# Fitting a Minibinder to a Staphylococcal Acetyltransferase

A protein surface that mixes exposed hydrocarbon with charged groups poses a double problem: a partner must shield the nonpolar atoms from water without stranding the charges. The largely helical site on this Staphylococcus acetyltransferase was such a surface.

Target sequence: MKQLTTKDKSLINQMAKIQESELAQAAKQPSPSAFKIALREEMIIHRLKYSRDMILCIAHEEQMAAFIWGHFDEATTSVTIEMIYVVETYRHQGIATKLKQQIEQWAISMGALSIQGTVDITNEAMQKLNEYLGYHTQKVIMTKSLQSKHEDKKE

Starting minibinder, 76 residues: SRSISRERLERLAELAMDEFGFTEDEQRRLREVFEEMVAAGEIDIDALFEKLADLKGDERFRELHEEMVEEMRERF

Predicted starting complex, target first:
Amino acid sequence: MKQLTTKDKSLINQMAKIQESELAQAAKQPSPSAFKIALREEMIIHRLKYSRDMILCIAHEEQMAAFIWGHFDEATTSVTIEMIYVVETYRHQGIATKLKQQIEQWAISMGALSIQGTVDITNEAMQKLNEYLGYHTQKVIMTKSLQSKHEDKKE
Amino acid sequence: SRSISRERLERLAELAMDEFGFTEDEQRRLREVFEEMVAAGEIDIDALFEKLADLKGDERFRELHEEMVEEMRERF
């Protein structure tokens, strides 16, 4: 397990690709462009240089296996988990638990009063892991589709 | 603003021209504007986004910048 620095160019590129791919999938959009990936790299580099961020990763032979990204916000005295990701072939080995425990230790060292993250309702495994680690649901986002039923009936 | 090297900012500009289908005239104009930015010491991502939006007339560049701060979701 290592802390990413701005010198870790290959790992930052791999992280940027993973992050943009996950965002595109969640938005049901095509694969991310080279421009979006390059812009994400610059955001990661900027956060590592000028913000109170921690990115911990596990890599095997320079290939990203997993990472967690925490951001400390001084105004709220809290840490937000920006993302946690485990490559599929490395799942179910306790890696996510280890990463979350380490980022929580970092959050304590920063003086954070709380730590939070957003979890999709369909991600039951992460919800259960968070409950095991002592997280509680703070809020939910509820959505009503207004389009598909009316479109089907009128056409 | 976002501090960045000239070389990396130029790479972002070239990738943006590719993705958003800049014409040869638009590419030439952006390269002129880029040199003006460098000469003025405006070597940052926010300045680049403003110039891209101005040249292409496309609010997508401002929207893309805002999307970069979108909250992420936890995955395995």
């Amino acid at each position: 397990m290592k802390q990413l620095t701005t010198k870790d160019k290959s790992l930052i590129n791999q992280m940027a690709k993973i992050q943009e791919s996950e965002l595109a999938q969640a938005a049901k959009q095509p694969s991310p462009s080279a421009f979006k990936i390059a812009l994400r790299e610059e955001m990661i580099i900027h956060r590592l240089k000028y913000s109170r961020d921690m990115i911990l990763c596990i890599a095997h032979e320079e290939q990203m296996a997993a990472f967690i990204w925490g951001h400390f916000d001084e105004a709220t005295t809290s840490v937000t988990i920006e993302m946690i990701y485990v490559v599929e072939t490395y799942r179910h080995q306790g890696i996510a638990t280890k990463l979350k425990q380490q980022i929580e230790q970092w959050a304590i060292s920063m003086g954070a009063l709380s730590i939070q993250g957003t979890v999709d309702i369909t991600n039951e495994a992460m919800q259960k892991l968070n409950e095991y680690l002592g997280y509680h649901t703070q809020k939910v986002i509820m959505t009503k589709s207004l389009q598909s039923k009316h479109e089907d009936k009128k056409e | 603003s976002r501090s960045i090297s000239r070389e990396r900012l130029e790479r972002l500009a070239e990738l943006a021209m590719d993705e958003f289908g800049f014409t040869e005239d638009e590419q030439r104009r952006l390269r002129e504007v880029f040199e003006e930015m460098v000469a003025a010491g405006e070597i940052d991502i926010d300045a680049l986004f403003e110039k891209l939006a101005d040249l292409k007339g496309d609010e997508r560049f401002r929207e893309l910048h805002e999307e970069m701060v979108e909250e992420m979701r936890e995955r395995f």

Every structure and binding outcome described here was computed rather than measured. Each variant was made from, and compared with, the best design so far. Residues belong to the binder unless identified as the target's.

## 1. E74K

E74K was predicted to stabilize the complex and was carried forward. In the binder's tail, E74 had formed a salt bridge with target K100, alongside hydrogen bonds and nonpolar contacts. K74 only grazed target R47, H71 and E82. However, the binder shifted, pairing E71 with target R40 and bringing E71 and M72 against target M43. The benefit may have come from this reseating of helix 4.

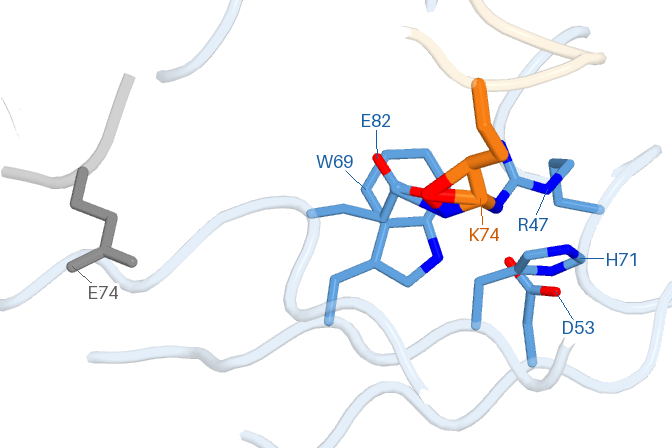
E74K is shown with the old binder laid onto the new pose, the old side chain gray, the new one orange, and target R47, D53, W69, H71 and E82 blue. In every panel, a dashed line is a polar contact in that particular model; some don't hold up in repeat predictions, and the text doesn't count them.

## 2. L12I

L12I was predicted to destabilize the complex. From helix 1, leucine had reached target F35, A38 and L39, whereas isoleucine met only F35. The two are isomers, so branching nearer the backbone probably spoiled the fit.

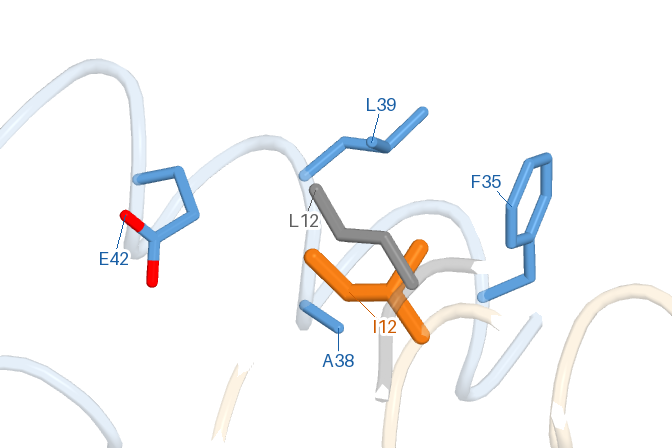
L12I is shown with target F35, A38, L39 and E42.

## 3. L12E/E71R

For L12E/E71R, the prediction was strong destabilization. No reliable binding arrangement emerged. Glutamate would have brought charge to the nonpolar patch under L12, while arginine would have faced target R40 with a like charge. Either could have contributed.

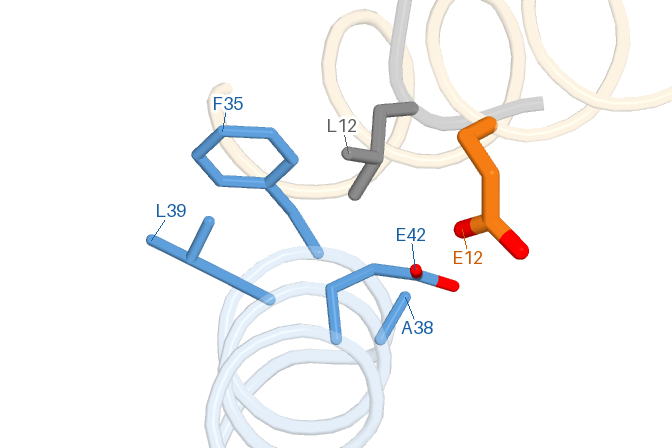
L12E is laid onto the earlier pose beside target F35, A38, L39 and E42.

## 4. R2L/M72Q/K74W

R2L/M72Q/K74W left predicted stability essentially unchanged and was not kept. Position 2 still skimmed target H46. Q72 gave up methionine's packing against target M43 and H46, and W74 merely brushed target E82. These changes were either tolerated or mutually offsetting.

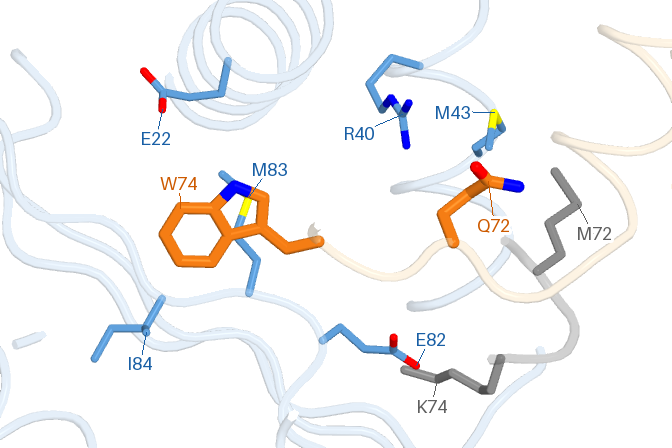
K74W and M72Q appear in overlay with target E22, R40, M43 and E82.

## 5. S3G/A16L/F76L

S3G/A16L/F76L was predicted to destabilize the complex severely, and the binder could not be placed with confidence. Previously, S3 had rested on target Y50 and A16 on target F35, while F76 hardly met target T80. A looser N-terminal loop or crowding at position 16 were possible causes.

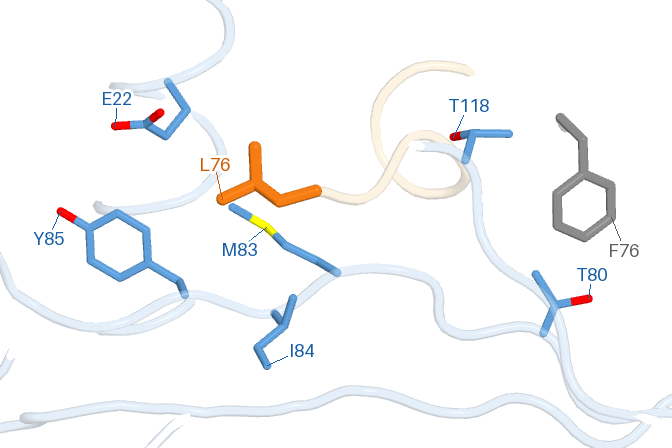
F76L is laid onto the earlier pose near target T80, M83, I84 and Y85.

## 6. R11E/L15M/E19I

R11E/L15M/E19I greatly destabilized the modelled complex, leaving no dependable pose. All three mutations lay in helix 1. R11E reversed the charge paired with target E41, L15M altered a side chain covering target A34 and F35, and E19I removed the group hydrogen-bonded to target S33. Their effects could not be separated.

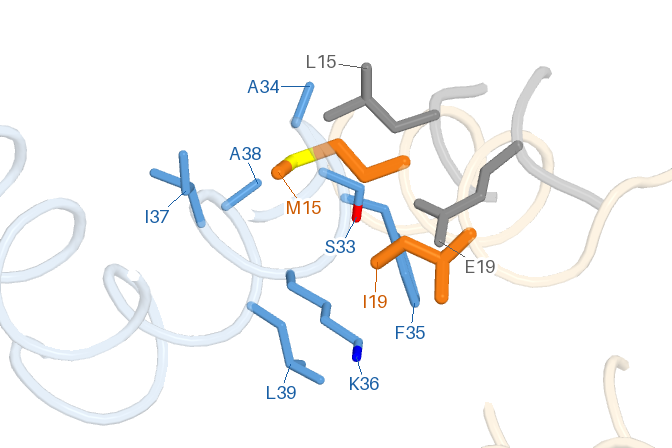
L15M and E19I are laid onto the earlier pose along target S33 to L39.

## 7. E71V/M72T/K74E

E71V/M72T/K74E was predicted to destabilize the complex. The binder shifted, and all three new side chains made only glancing contacts. Although M68 gained packing against target R40, this apparently did not repay the loss of the E71 salt bridge and of packing by positions 71 and 72 on target M43.

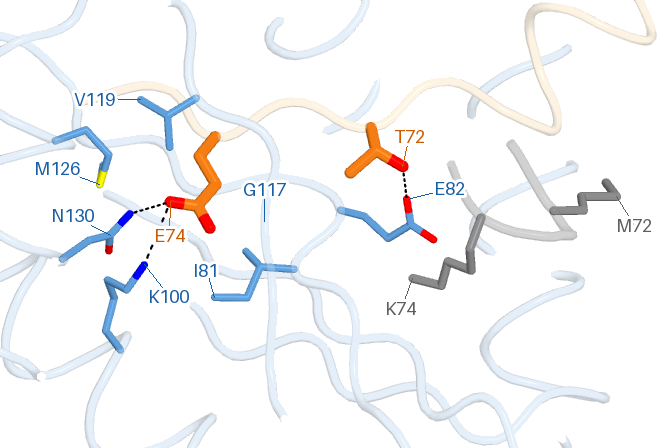
K74E and M72T appear in overlay with target I81, E82, K100 and V119.

## 8. R8Q/E71R

With R8Q/E71R, the complex was predicted to become less stable. In helix 1, Q8 still lay against target E42 but exchanged a salt bridge for a hydrogen bond. R71 found a new partner in target E20, yet sat close to the positive target R40. Weaker pairing and repulsion both offered plausible explanations.

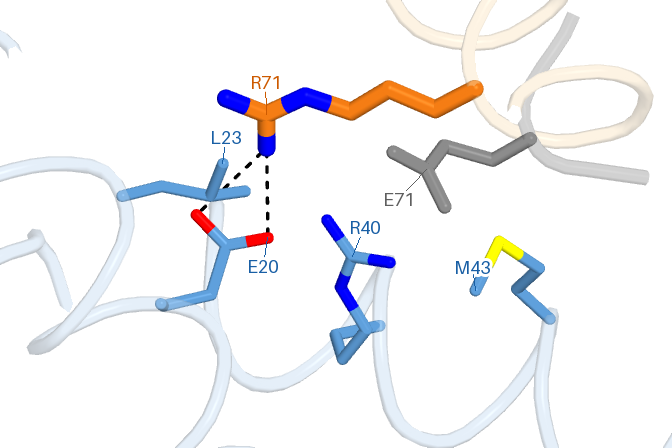
E71R is shown with target E20, L23, R40 and M43.

## 9. R2K/E19D/R73K

R2K/E19D/R73K was predicted to stabilize the complex and became the best design so far. The shorter D19 kept the hydrogen bond to target S33 and the contact with target F35, and added packing against that serine. K2 still only brushed target H46, and position 73 still had no steady partner. R8 also ceased to lie near the like-charged target K9. A snugger fit at position 19 was plausible, but no mutation was tested alone.

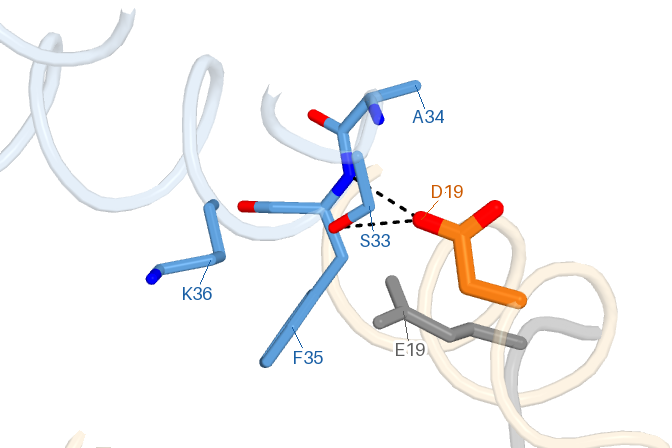
E19D is shown with target S33, A34, F35 and K36.

## 10. M72I

M72I sharply destabilized the predicted complex. Both side chains lay against target M43 from helix 4, so the contacts did not explain the loss.

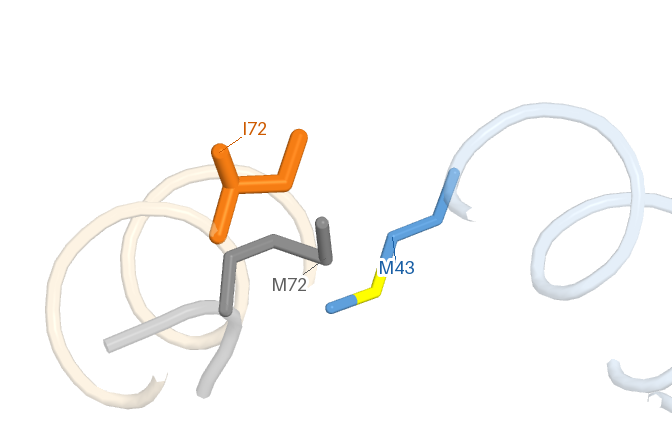
M72I appears in overlay beside target M43.

## 11. R8K/F49T

R8K/F49T was predicted to destabilize the complex greatly, and no trustworthy pose remained. Lysine preserved the charge that had paired with target E42, though with less reach. Threonine removed the helix 3 ring that had covered target F35 and L39. That was the more drastic chemical change, but its share of the damage was unknown.

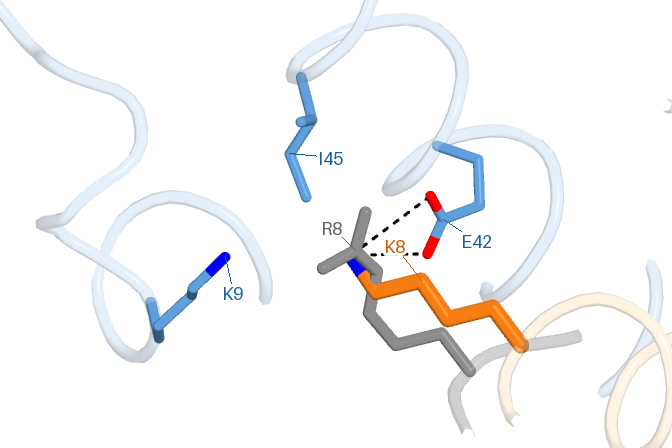
R8K is shown with target K9, E42 and I45.

## 12. A16L

A16L alone caused a large predicted destabilization. Leucine still touched target F35, but F49 lost its contact with target L39, and R8 again approached target K9. The extra bulk probably disturbed neighboring packing, which may also have happened in variant 5.

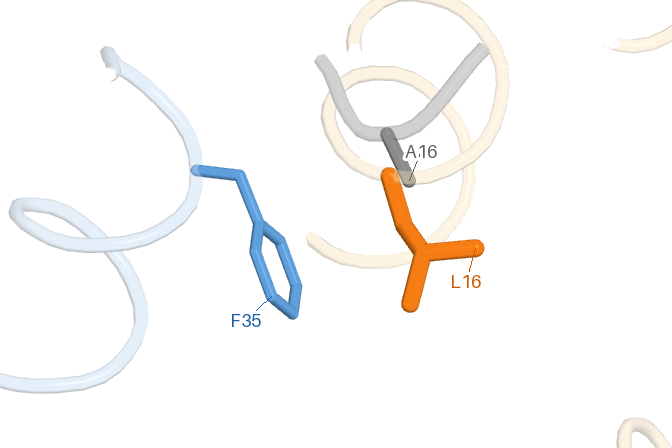
A16L is shown beside target F35.

## 13. M68E/F76L

M68E/F76L was predicted to destabilize the complex markedly. M68, in helix 4, had covered target L39 and M43. In a shifted pose, E68 instead paired with target R40 while lying near the negative target E20, and L76 made only faint contacts. The new salt bridge seemed a poor substitute for nonpolar packing.

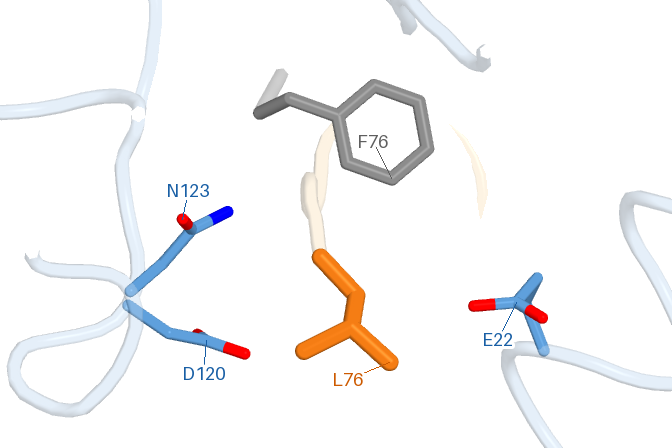
F76L appears in overlay with target E22, D120 and N123.

## 14. A16I/R75K/F76Y

For A16I/R75K/F76Y, severe destabilization was predicted, with no reliable placement of the binder. R75 had hydrogen-bonded to target T80, and F76 had skimmed target E82. The tail mutations may have mattered, but variant 12 made added bulk against target F35 the likelier cause.

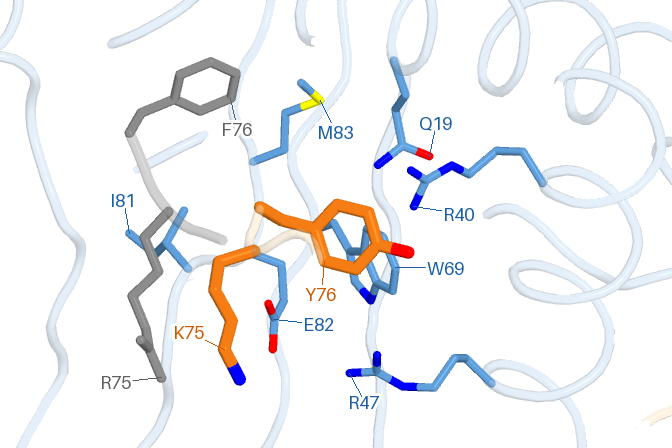
F76Y and R75K are laid onto the earlier pose near target W69, I81, E82 and M83.

## 15. L12E

L12E by itself was predicted to destabilize the complex strongly. No convincing pose was found, presumably because burying a carboxylate against target F35, A38 and L39 would strip away its water without supplying a partner. This mutation could therefore have accounted for variant 3.

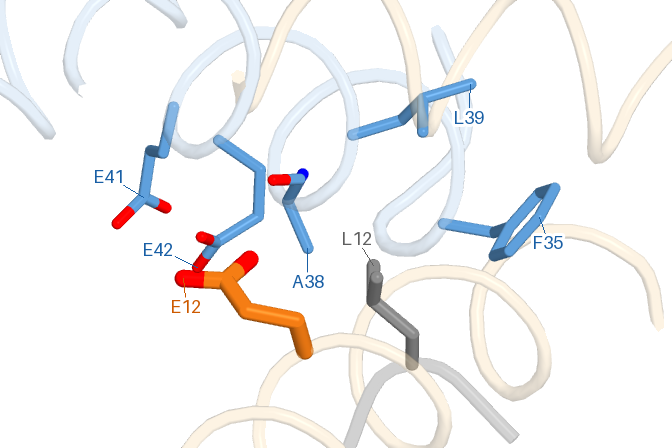
L12E is laid onto the earlier pose beside target F35, A38, L39, E41 and E42.

## 16. M68Y/M72I

M68Y/M72I was predicted to stabilize the complex, and both mutations were retained. Y68 covered target L39 and M43 as methionine had, while I72 now reached target H46 as well as M43. M72I alone had been very harmful in the same background, so tyrosine made the difference, perhaps because its broad ring seated helix 4 to suit isoleucine. Whether M68Y would have helped alone was untested.

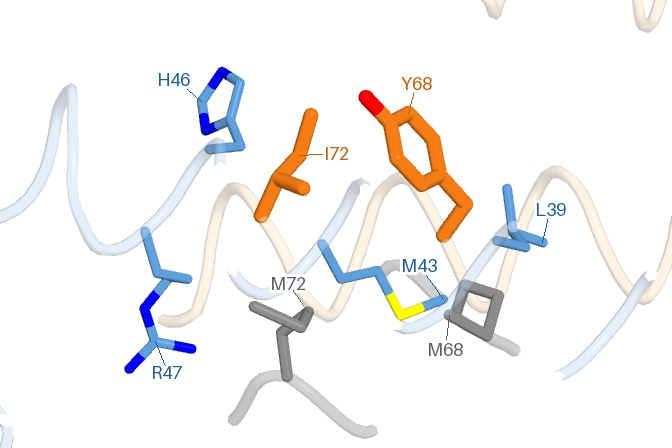
M72I and M68Y appear in overlay with target L39, M43, H46 and R47.

## 17. L30M/K74E

L30M/K74E was predicted to leave stability about the same and was set aside. Position 30, in helix 2, had no lasting target contact. E74 lost the salt bridge that K74 had by then formed with target E82, and D19 lost hydrogen bonds to the backbone of target A34 and F35. The contacts did not explain this tolerance, but lysine at position 74 appeared dispensable in this background.

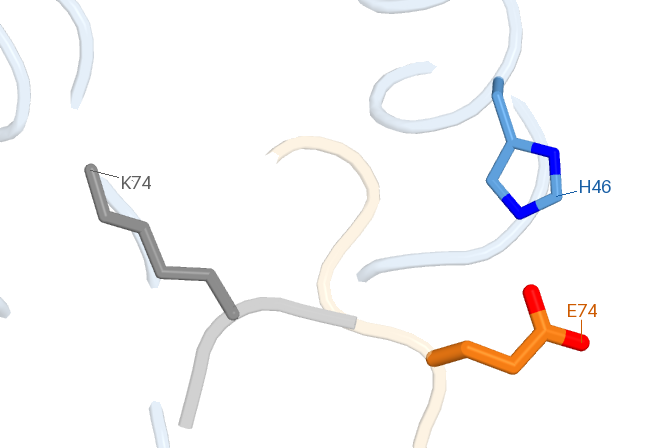
K74E appears in overlay beside target H46.

## 18. A53L

A53L neither stabilized nor destabilized the predicted complex appreciably and was not kept. This helix 3 position made no steady target contact with either side chain, and a new hydrogen bond between S3 and target K49 brought no evident benefit.

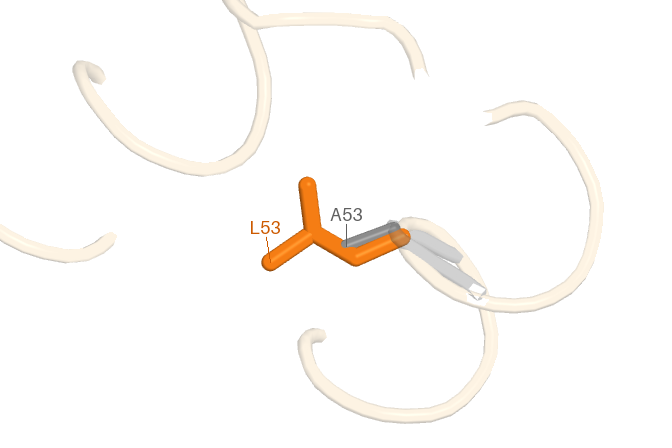
A53L is shown with no target residue close enough to be drawn.

## The final design and the demands of the site

Variant 16 was the best overall. It carried R2K/E19D/M68Y/M72I/R73K/E74K and was predicted to form a far more stable complex than the starting design, with a confidently modelled interface.

Final sequence: SKSISRERLERLAELAMDDFGFTEDEQRRLREVFEEMVAAGEIDIDALFEKLADLKGDERFRELHEEYVEEIKKRF

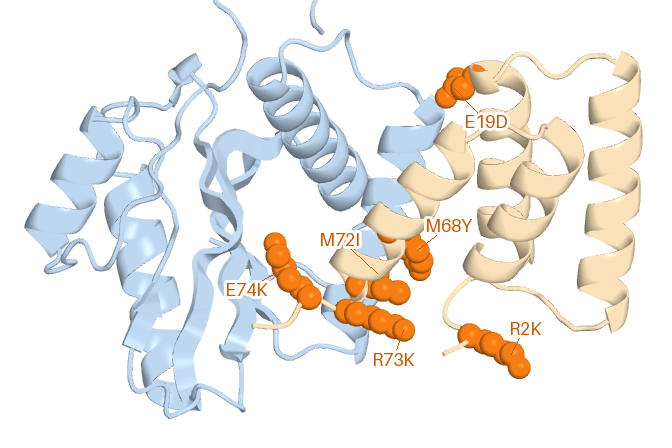
The final complex is shown with the target pale blue, the binder pale orange and the side chains that differ from the start as orange spheres.

The predictions favored a closely fitted nonpolar face over target F35, A38 and L39, with leucine at position 12, a small alanine at 16, and L15, F20, F49 and L64 alongside. On helix 4, they favored aromatic Y68 together with aliphatic I72 over target M43.

Complementary polar groups bordered this face: R8 and R11 against target E42 and E41, E71 against target R40, and a short carboxylate, D19, at target S33. These preferences were less certain, since those positions changed only in combinations. Positions 2, 30, 53 and 74 appeared more forgiving. The predictions argued against charge or early branching at position 12, bulk at 16, and isoleucine at 72 without its tyrosine partner, and more tentatively against an acid at 68, a positive charge at 71 or a small polar residue at 49.